# Shaping a minibinder for an XkdN-like protein

The target, an XkdN-like protein from Bacillales or possibly one domain of it: MSKRLTVTDLLKEKEKYVMKDNVTEELYIERLDATITIQKPSRSLVLEAHGIEEEGGSDIFLIYNSVTEPNLKDAELQKAFDCKEPTDIVEKVFSPGEIVTIAQYGLSLAGYSDSVKRVKDLKN

The starting binder, 65 residues long: NSSFLYNLWQRLLRIARRRRRRRAAGIEELSEEDIQDAREIEQEARDAGAEFLADLAEQLLAESA

The site is mostly helical. The binder's first helix lies against target H50, S58, D59 and the stretch from V100 to Y112, while its third helix covers target R43, V46 and L47. All structures and outcomes here are model predictions, and none has been checked by experiment.

Each round makes substitutions in the template, the best design so far, and is judged against it.

## Round 1: A16G

Binder A16, in the first helix, only grazes target H50. What does removing its methyl group do?

Prediction: The substitution is expected to help, and it enters the template. G16 still grazes target H50, but binder W9 now packs on that histidine and L12 makes a backbone hydrogen bond with it. W9 also gains a hydrogen bond to target D59, while binder S2 loses its bond to target S108. The smaller residue may let the helix settle closer.

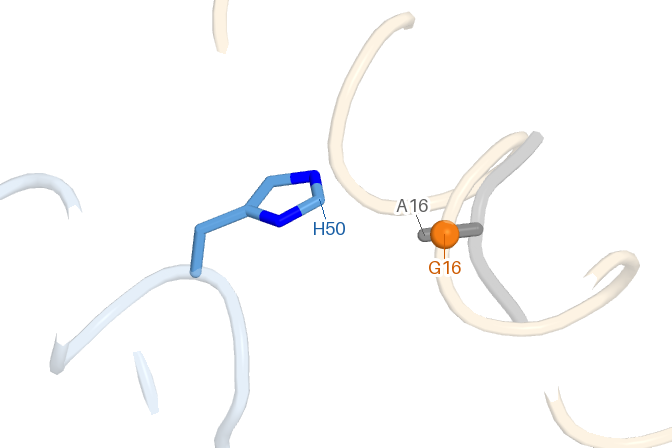
A16G beside target H50, with the old side chain in gray, the new in orange and target residues in blue. The close-ups each come from a single predicted structure, whose polar contacts are dashed; the discussion ignores those that don't recur across predictions.

## Round 2: A50P

Binder A50 sits in a loop, just brushing target G111. How does a rigid proline fare there?

Prediction: Predicted binding is essentially unchanged, and the template stays. P50 packs on target G111 and binder L5 reaches target S108, but binder S2 and Y6 lose packing on target Y105 and L107, respectively. Gains and losses may cancel.

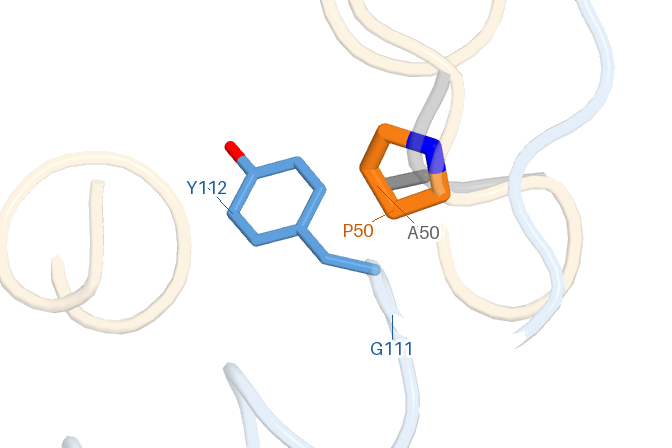
A50P with target G111 and Y112.

## Round 3: L56M

Binder L56, in the third helix, packs on target L47 and H50. Does a flexible, unbranched side chain suit this spot?

Prediction: The variant is predicted to bind worse and is dropped. M56 keeps both partners, yet binder W9 loses its contacts with target H50 and D59, and Y6 slips off target L107. Methionine may brace the histidine less well, unsettling the first helix.

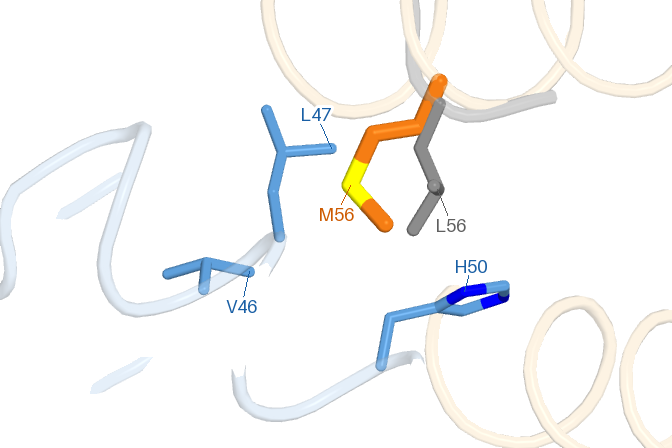
L56M with target V46, L47 and H50.

## Round 4: L13M+G49A

Binder L13 packs on target H50 and S58, and loop residue G49 lightly touches target G111. What follows from these two conservative substitutions?

Prediction: Predicted binding is sharply reduced, so neither is kept. Both positions retain their contacts, but binder W9 and L12 lose theirs with target H50, and S2 leaves target Y105. Methionine may disturb the histidine's surroundings, or the loop may need glycine's freedom.

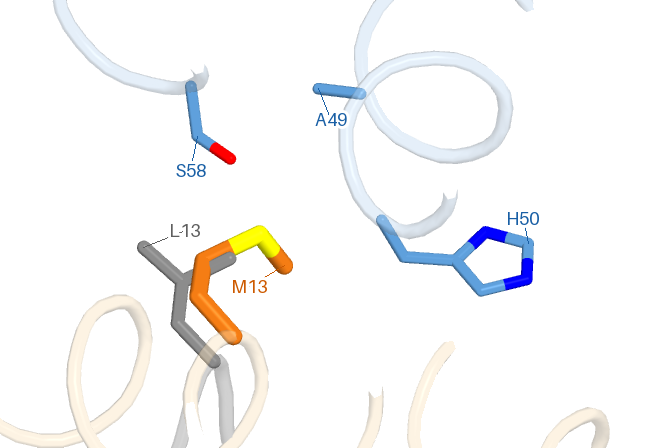
L13M with target A49, H50 and S58.

## Round 5: Y6K+L12Q+G16T

Binder Y6 hydrogen-bonds to target D59 and packs on it and on V100, A103, Q104 and L107. Binder L12 makes its backbone bond with target H50, which G16 grazes. Can lysine, glutamine and threonine serve instead?

Prediction: The set is expected to hurt badly and is discarded. The binder can no longer be placed reliably. Lysine could pair with target D59 but lacks tyrosine's broad ring, and threonine adds bulk where removing it was favored. Any of the three could be responsible.

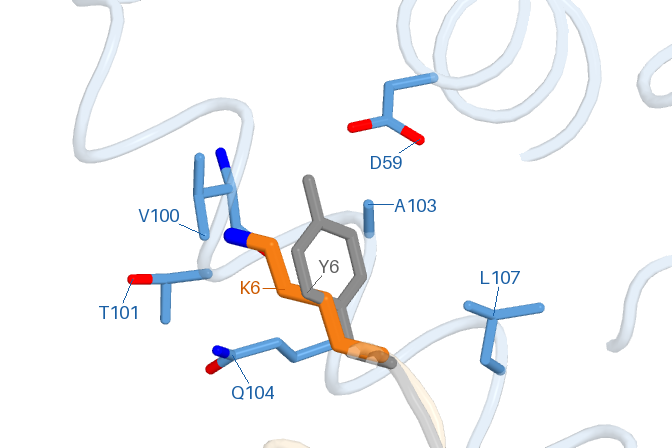
Y6K laid onto the template's pose, with target D59, V100, A103, Q104 and L107.

## Round 6: S2L+Y6N+Q59M

Binder S2 rests on target Q104 and Y105, Y6 spans from target D59 to L107, and binder Q59 skims target L47. What if the outer two turn hydrophobic and the tyrosine becomes asparagine?

Prediction: This variant is predicted to bind far worse, with no dependable docking, and the template stands. Asparagine is probably too short to cover tyrosine's patch, though the other substitutions may contribute.

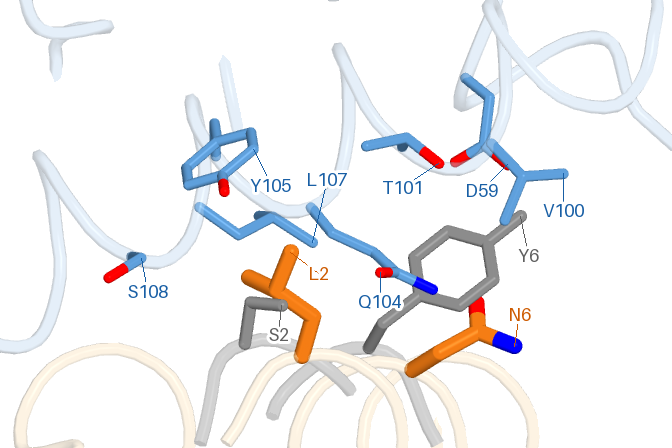
Y6N and S2L with target D59, V100, Q104, Y105, L107 and S108.

## Round 7: L56I+S64G

Binder L56 lies on target L47 and H50, while S64, near the chain's end, has no lasting target contact. How do isoleucine and glycine compare?

Prediction: Predicted binding is improved, and both join the template. I56 keeps leucine's partners, G64 stays free of the target, and binder R20 loses packing on target G51. These contacts do not explain the gain. Isoleucine's shape may fit better, but its effect cannot be separated from glycine's.

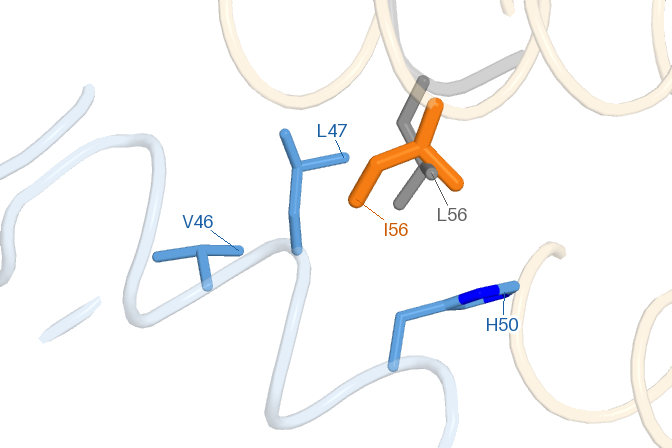
L56I with target V46, L47 and H50.

## Round 8: N1S+L5I+F52I

Binder N1 brushes target S108 and Y112, and L5 packs on target L107 and Y112. Binder F52, in the third helix, covers target V46, L107, A110 and G111. What happens when the ring goes, along with two milder changes?

Prediction: Together they are expected to help, and all are carried forward. S1 and I5 keep the old contacts. Binder I52 packs only on target R43 and V46, and binder R20 gains a hydrogen bond to the backbone of target I52. A compact residue at 52 may seat the binder better, although credit belongs to the group.

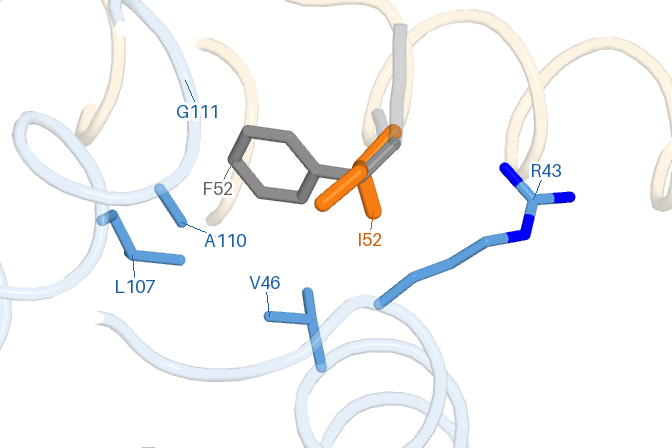
F52I with target R43, V46, L107, A110 and G111.

## Round 9: F4L+R20K+G49E

Binder F4 and G49 are in marginal contact with target Y112 and G111, respectively. Binder R20 bonds to the backbone of target I52 and packs on target E53. Will leucine, lysine and glutamate do the same jobs?

Prediction: Predicted binding is greatly reduced, the binder's position becomes uncertain, and the set is rejected. Lysine keeps the charge but lacks arginine's reach and flat hydrogen-bonding group. Losing the loop glycine is another possible cause.

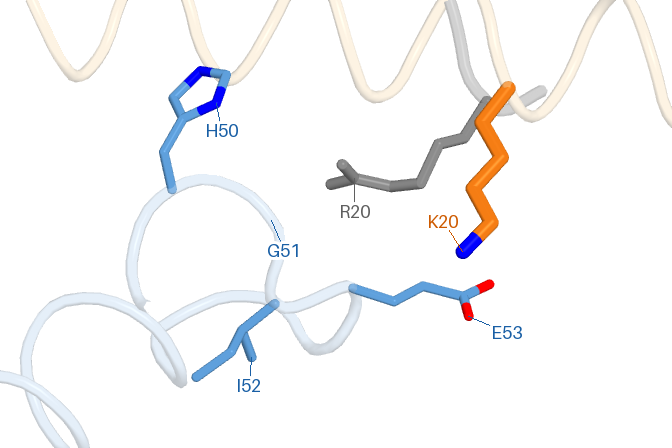
R20K laid onto the template's pose, with target H50, G51, I52 and E53.

## Round 10: A50H

Binder A50 still makes only slight contact with target G111. What does a polar ring do in this loop?

Prediction: The variant is predicted to bind better and becomes the template. Binder H50 hydrogen-bonds to the backbone of target L107 and G111 and packs on target A110 and G111. Binder R20 also regains target G51. Histidine probably satisfies exposed backbone groups at this helix end, which neither alanine's nor proline's side chain can do.

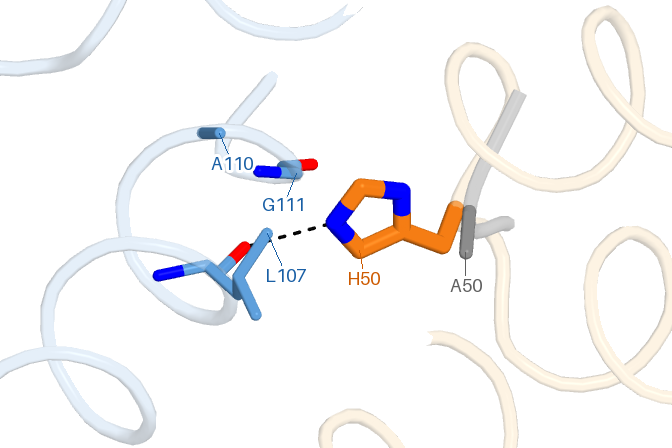
A50H with target L107, A110 and G111.

## Round 11: Y6F+L12H+L13I

Binder Y6 bonds to target D59 amid its broad packing. Binder L12 and L13 both meet target H50, and L13 also touches target S58. What comes of removing the hydroxyl and replacing both leucines?

Prediction: These substitutions are expected to hurt severely and are not retained. No trustworthy binding arrangement emerges. Phenylalanine cannot supply the bond to target D59, but the changes beside target H50 could matter as much.

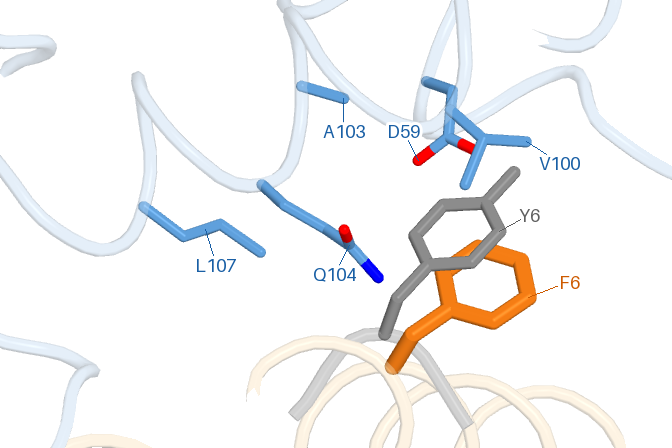
Y6F with target D59, V100, A103, Q104 and L107.

## Round 12: L13M+R17N+I52F

Binder L13 sits on target H50 and S58, R17 grazes target E53, and binder I52 packs on target R43, V46 and A110. How does phenylalanine's return play out in this company?

Prediction: Predicted binding is much reduced, and the template is kept. F52 spreads onto target S42 and G111, and N17 skims target I52 and E53. Binder H50 trades its bond to target G111 for one to A110, and M13 loses target H50. The ring may crowd the binder's loop histidine, though L13M also featured in round 4's decline. Wider contact need not mean better fit.

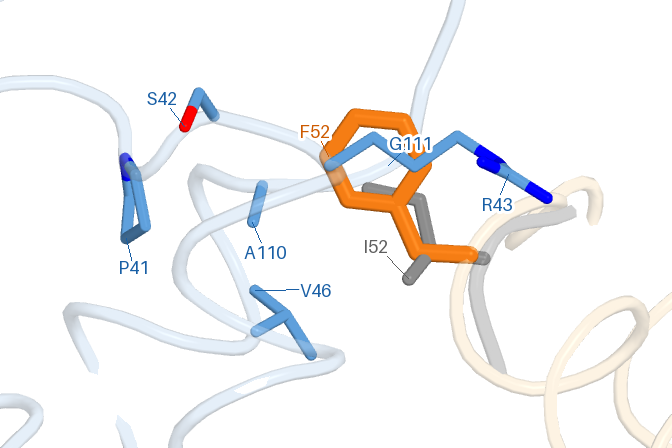
I52F with target S42, R43, V46, A110 and G111.

## Round 13: H50I+I56W

Binder H50 bonds to the backbone of target L107 and G111, and I56 packs on target L47 and H50. Can more hydrophobic surface stand in for these contacts?

Prediction: The pair is predicted to bind far worse, without a credible docked structure, and is set aside. Isoleucine cannot form histidine's side-chain hydrogen bonds, and tryptophan may be too large for position 56. Either could account for the loss.

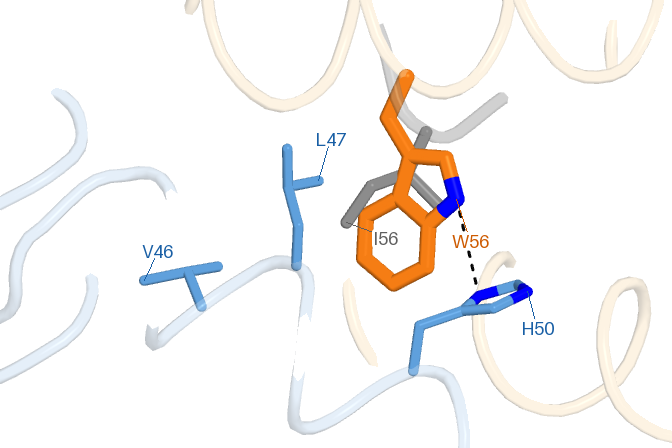
I56W with target V46, L47 and H50.

## Round 14: L60N

Binder L60, in the third helix, packs on target H50. Does this contact need a hydrophobic residue?

Prediction: Predicted binding is about the same, so the template keeps leucine. N60 only brushes the histidine, which suggests that this packing contributes little.

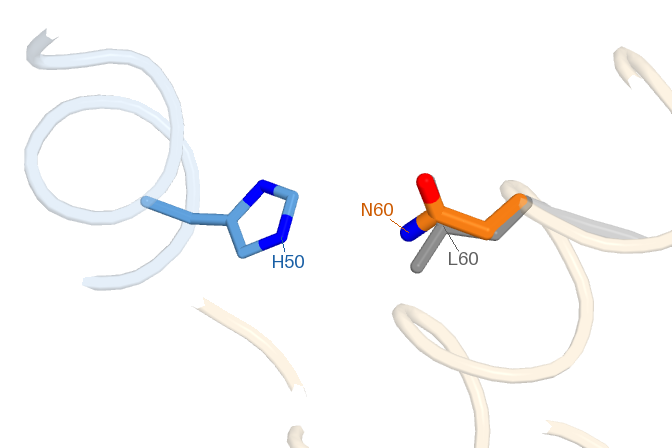
L60N with target H50.

## Round 15: S3A+Y6W+I52V

Binder S3 skims target Q104, Y6 bonds to target D59 and packs around it, and binder I52 meets target R43, V46 and A110. What do alanine, a larger ring and a shorter branch bring?

Prediction: The combination is expected to hurt and is not adopted. W6 keeps tyrosine's packing but loses the hydrogen bond, V52 no longer reaches target A110, and A3 has no steady contact. A large ring may preserve the docking while lost contacts weaken it, but no substitution is isolated.

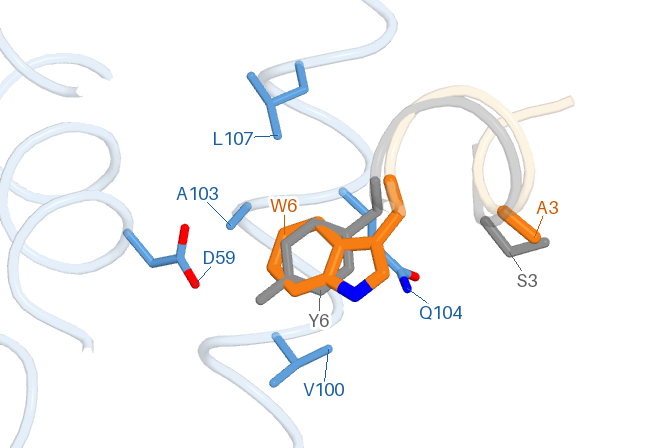
Y6W and S3A with target D59, V100, A103, Q104 and L107.

## Round 16: R20M+D55W+I56V

Binder R20 packs on target G51 and bonds to the backbone of target I52. Binder D55, in the third helix, forms a salt bridge with target R43, and I56 rests on target L47 and H50. What happens when both charges go and position 56 shrinks?

Prediction: Predicted binding is steeply reduced, leaving the docking unresolved and the template as it was. Polar links on both helices are removed and valine offers less packing, so the cause could lie at any of these positions.

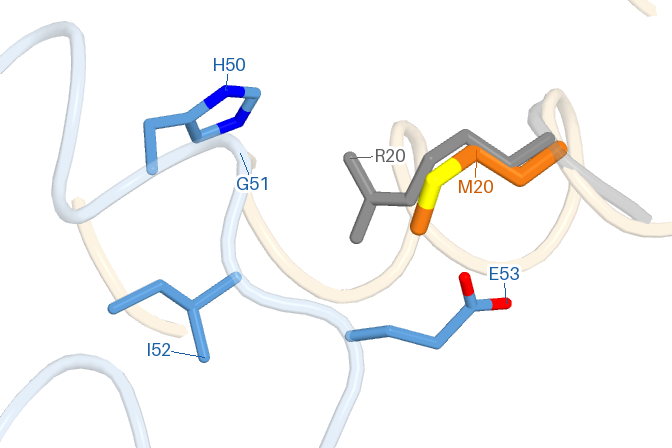
R20M laid onto the template's pose, with target H50, G51, I52 and E53.

## Round 17: D55Q

Binder D55 packs against target R43 and pairs with its charge. How much does that charge matter?

Prediction: Predicted binding is roughly level, and aspartate stays. Q55 replaces the salt bridge with a hydrogen bond to the same arginine, so a neutral polar partner appears sufficient.

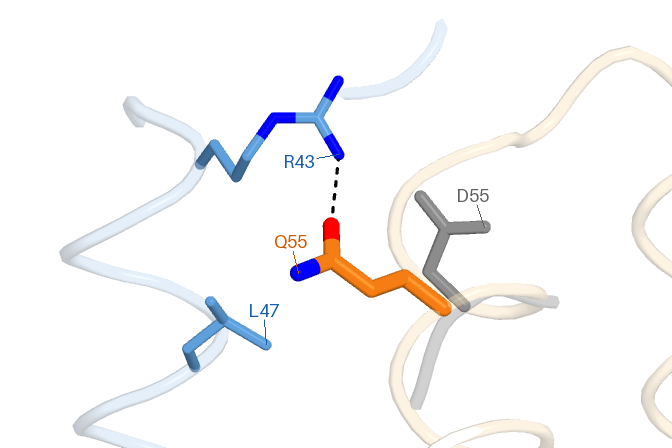
D55Q with target R43 and L47.

## Round 18: W9M

Binder W9 packs on target V46, A49, H50 and L107 and hydrogen-bonds to target D59. Can methionine fill this space?

Prediction: This lone substitution is expected to hurt greatly, and tryptophan remains. The binder has no reliable placement. Methionine lacks both the broad ring and its hydrogen-bond donor, which likely tie several target helices to the binder.

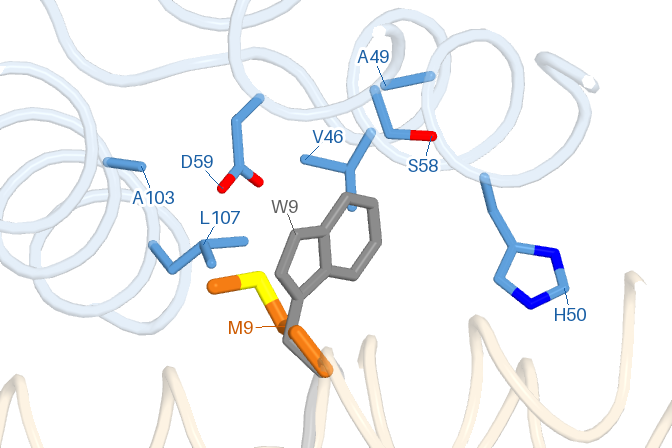
W9M laid onto the template's pose, with target V46, A49, H50, D59 and L107.

## What the predictions favor

The best design is the template from round 10, carrying N1S+L5I+A16G+A50H+F52I+L56I+S64G. It is predicted to bind far better than the starting binder, with a confidently modelled interface.

Its sequence: SSSFIYNLWQRLLRIGRRRRRRRAAGIEELSEEDIQDAREIEQEARDAGHEILADIAEQLLAEGA

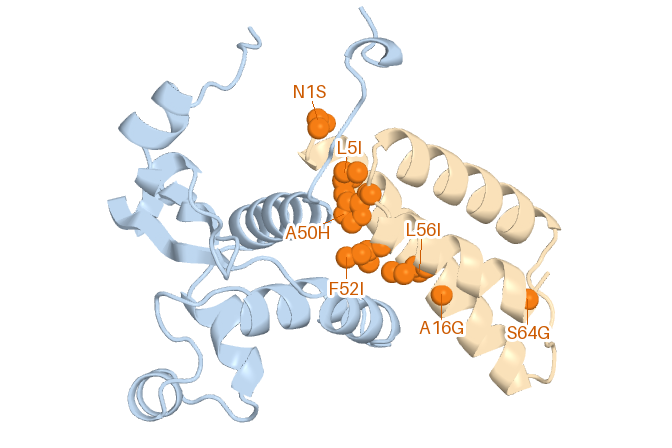
The final complex, with the target in pale blue, the binder in pale orange and side chains that differ from the start as orange spheres.

The predictions favor aromatic residues on the binder's first helix that both pack near target L107 and hydrogen-bond to target D59. The evidence is direct for W9. For Y6 it is indirect, since every replacement comes with other substitutions.

Around target H50, they favor glycine at binder 16, with leucines retained at 12 and 13 and a branched hydrophobic residue at 56, isoleucine in the best design. Histidine at binder 50 suits the backbone of target L107 and G111. Grouped substitutions more tentatively support isoleucine at binder 52 against target R43 and V46, arginine at 20 for the target's loop, and glycine at 49. Binder 55 tolerates a neutral polar partner for target R43, and 60 tolerates asparagine.

The clearest things to avoid are methionine at binder 9 or 56. The predictions also caution against methionine at 13, large rings at 52 or 56, and giving up the hydrogen bonds at 6, 20 or 50.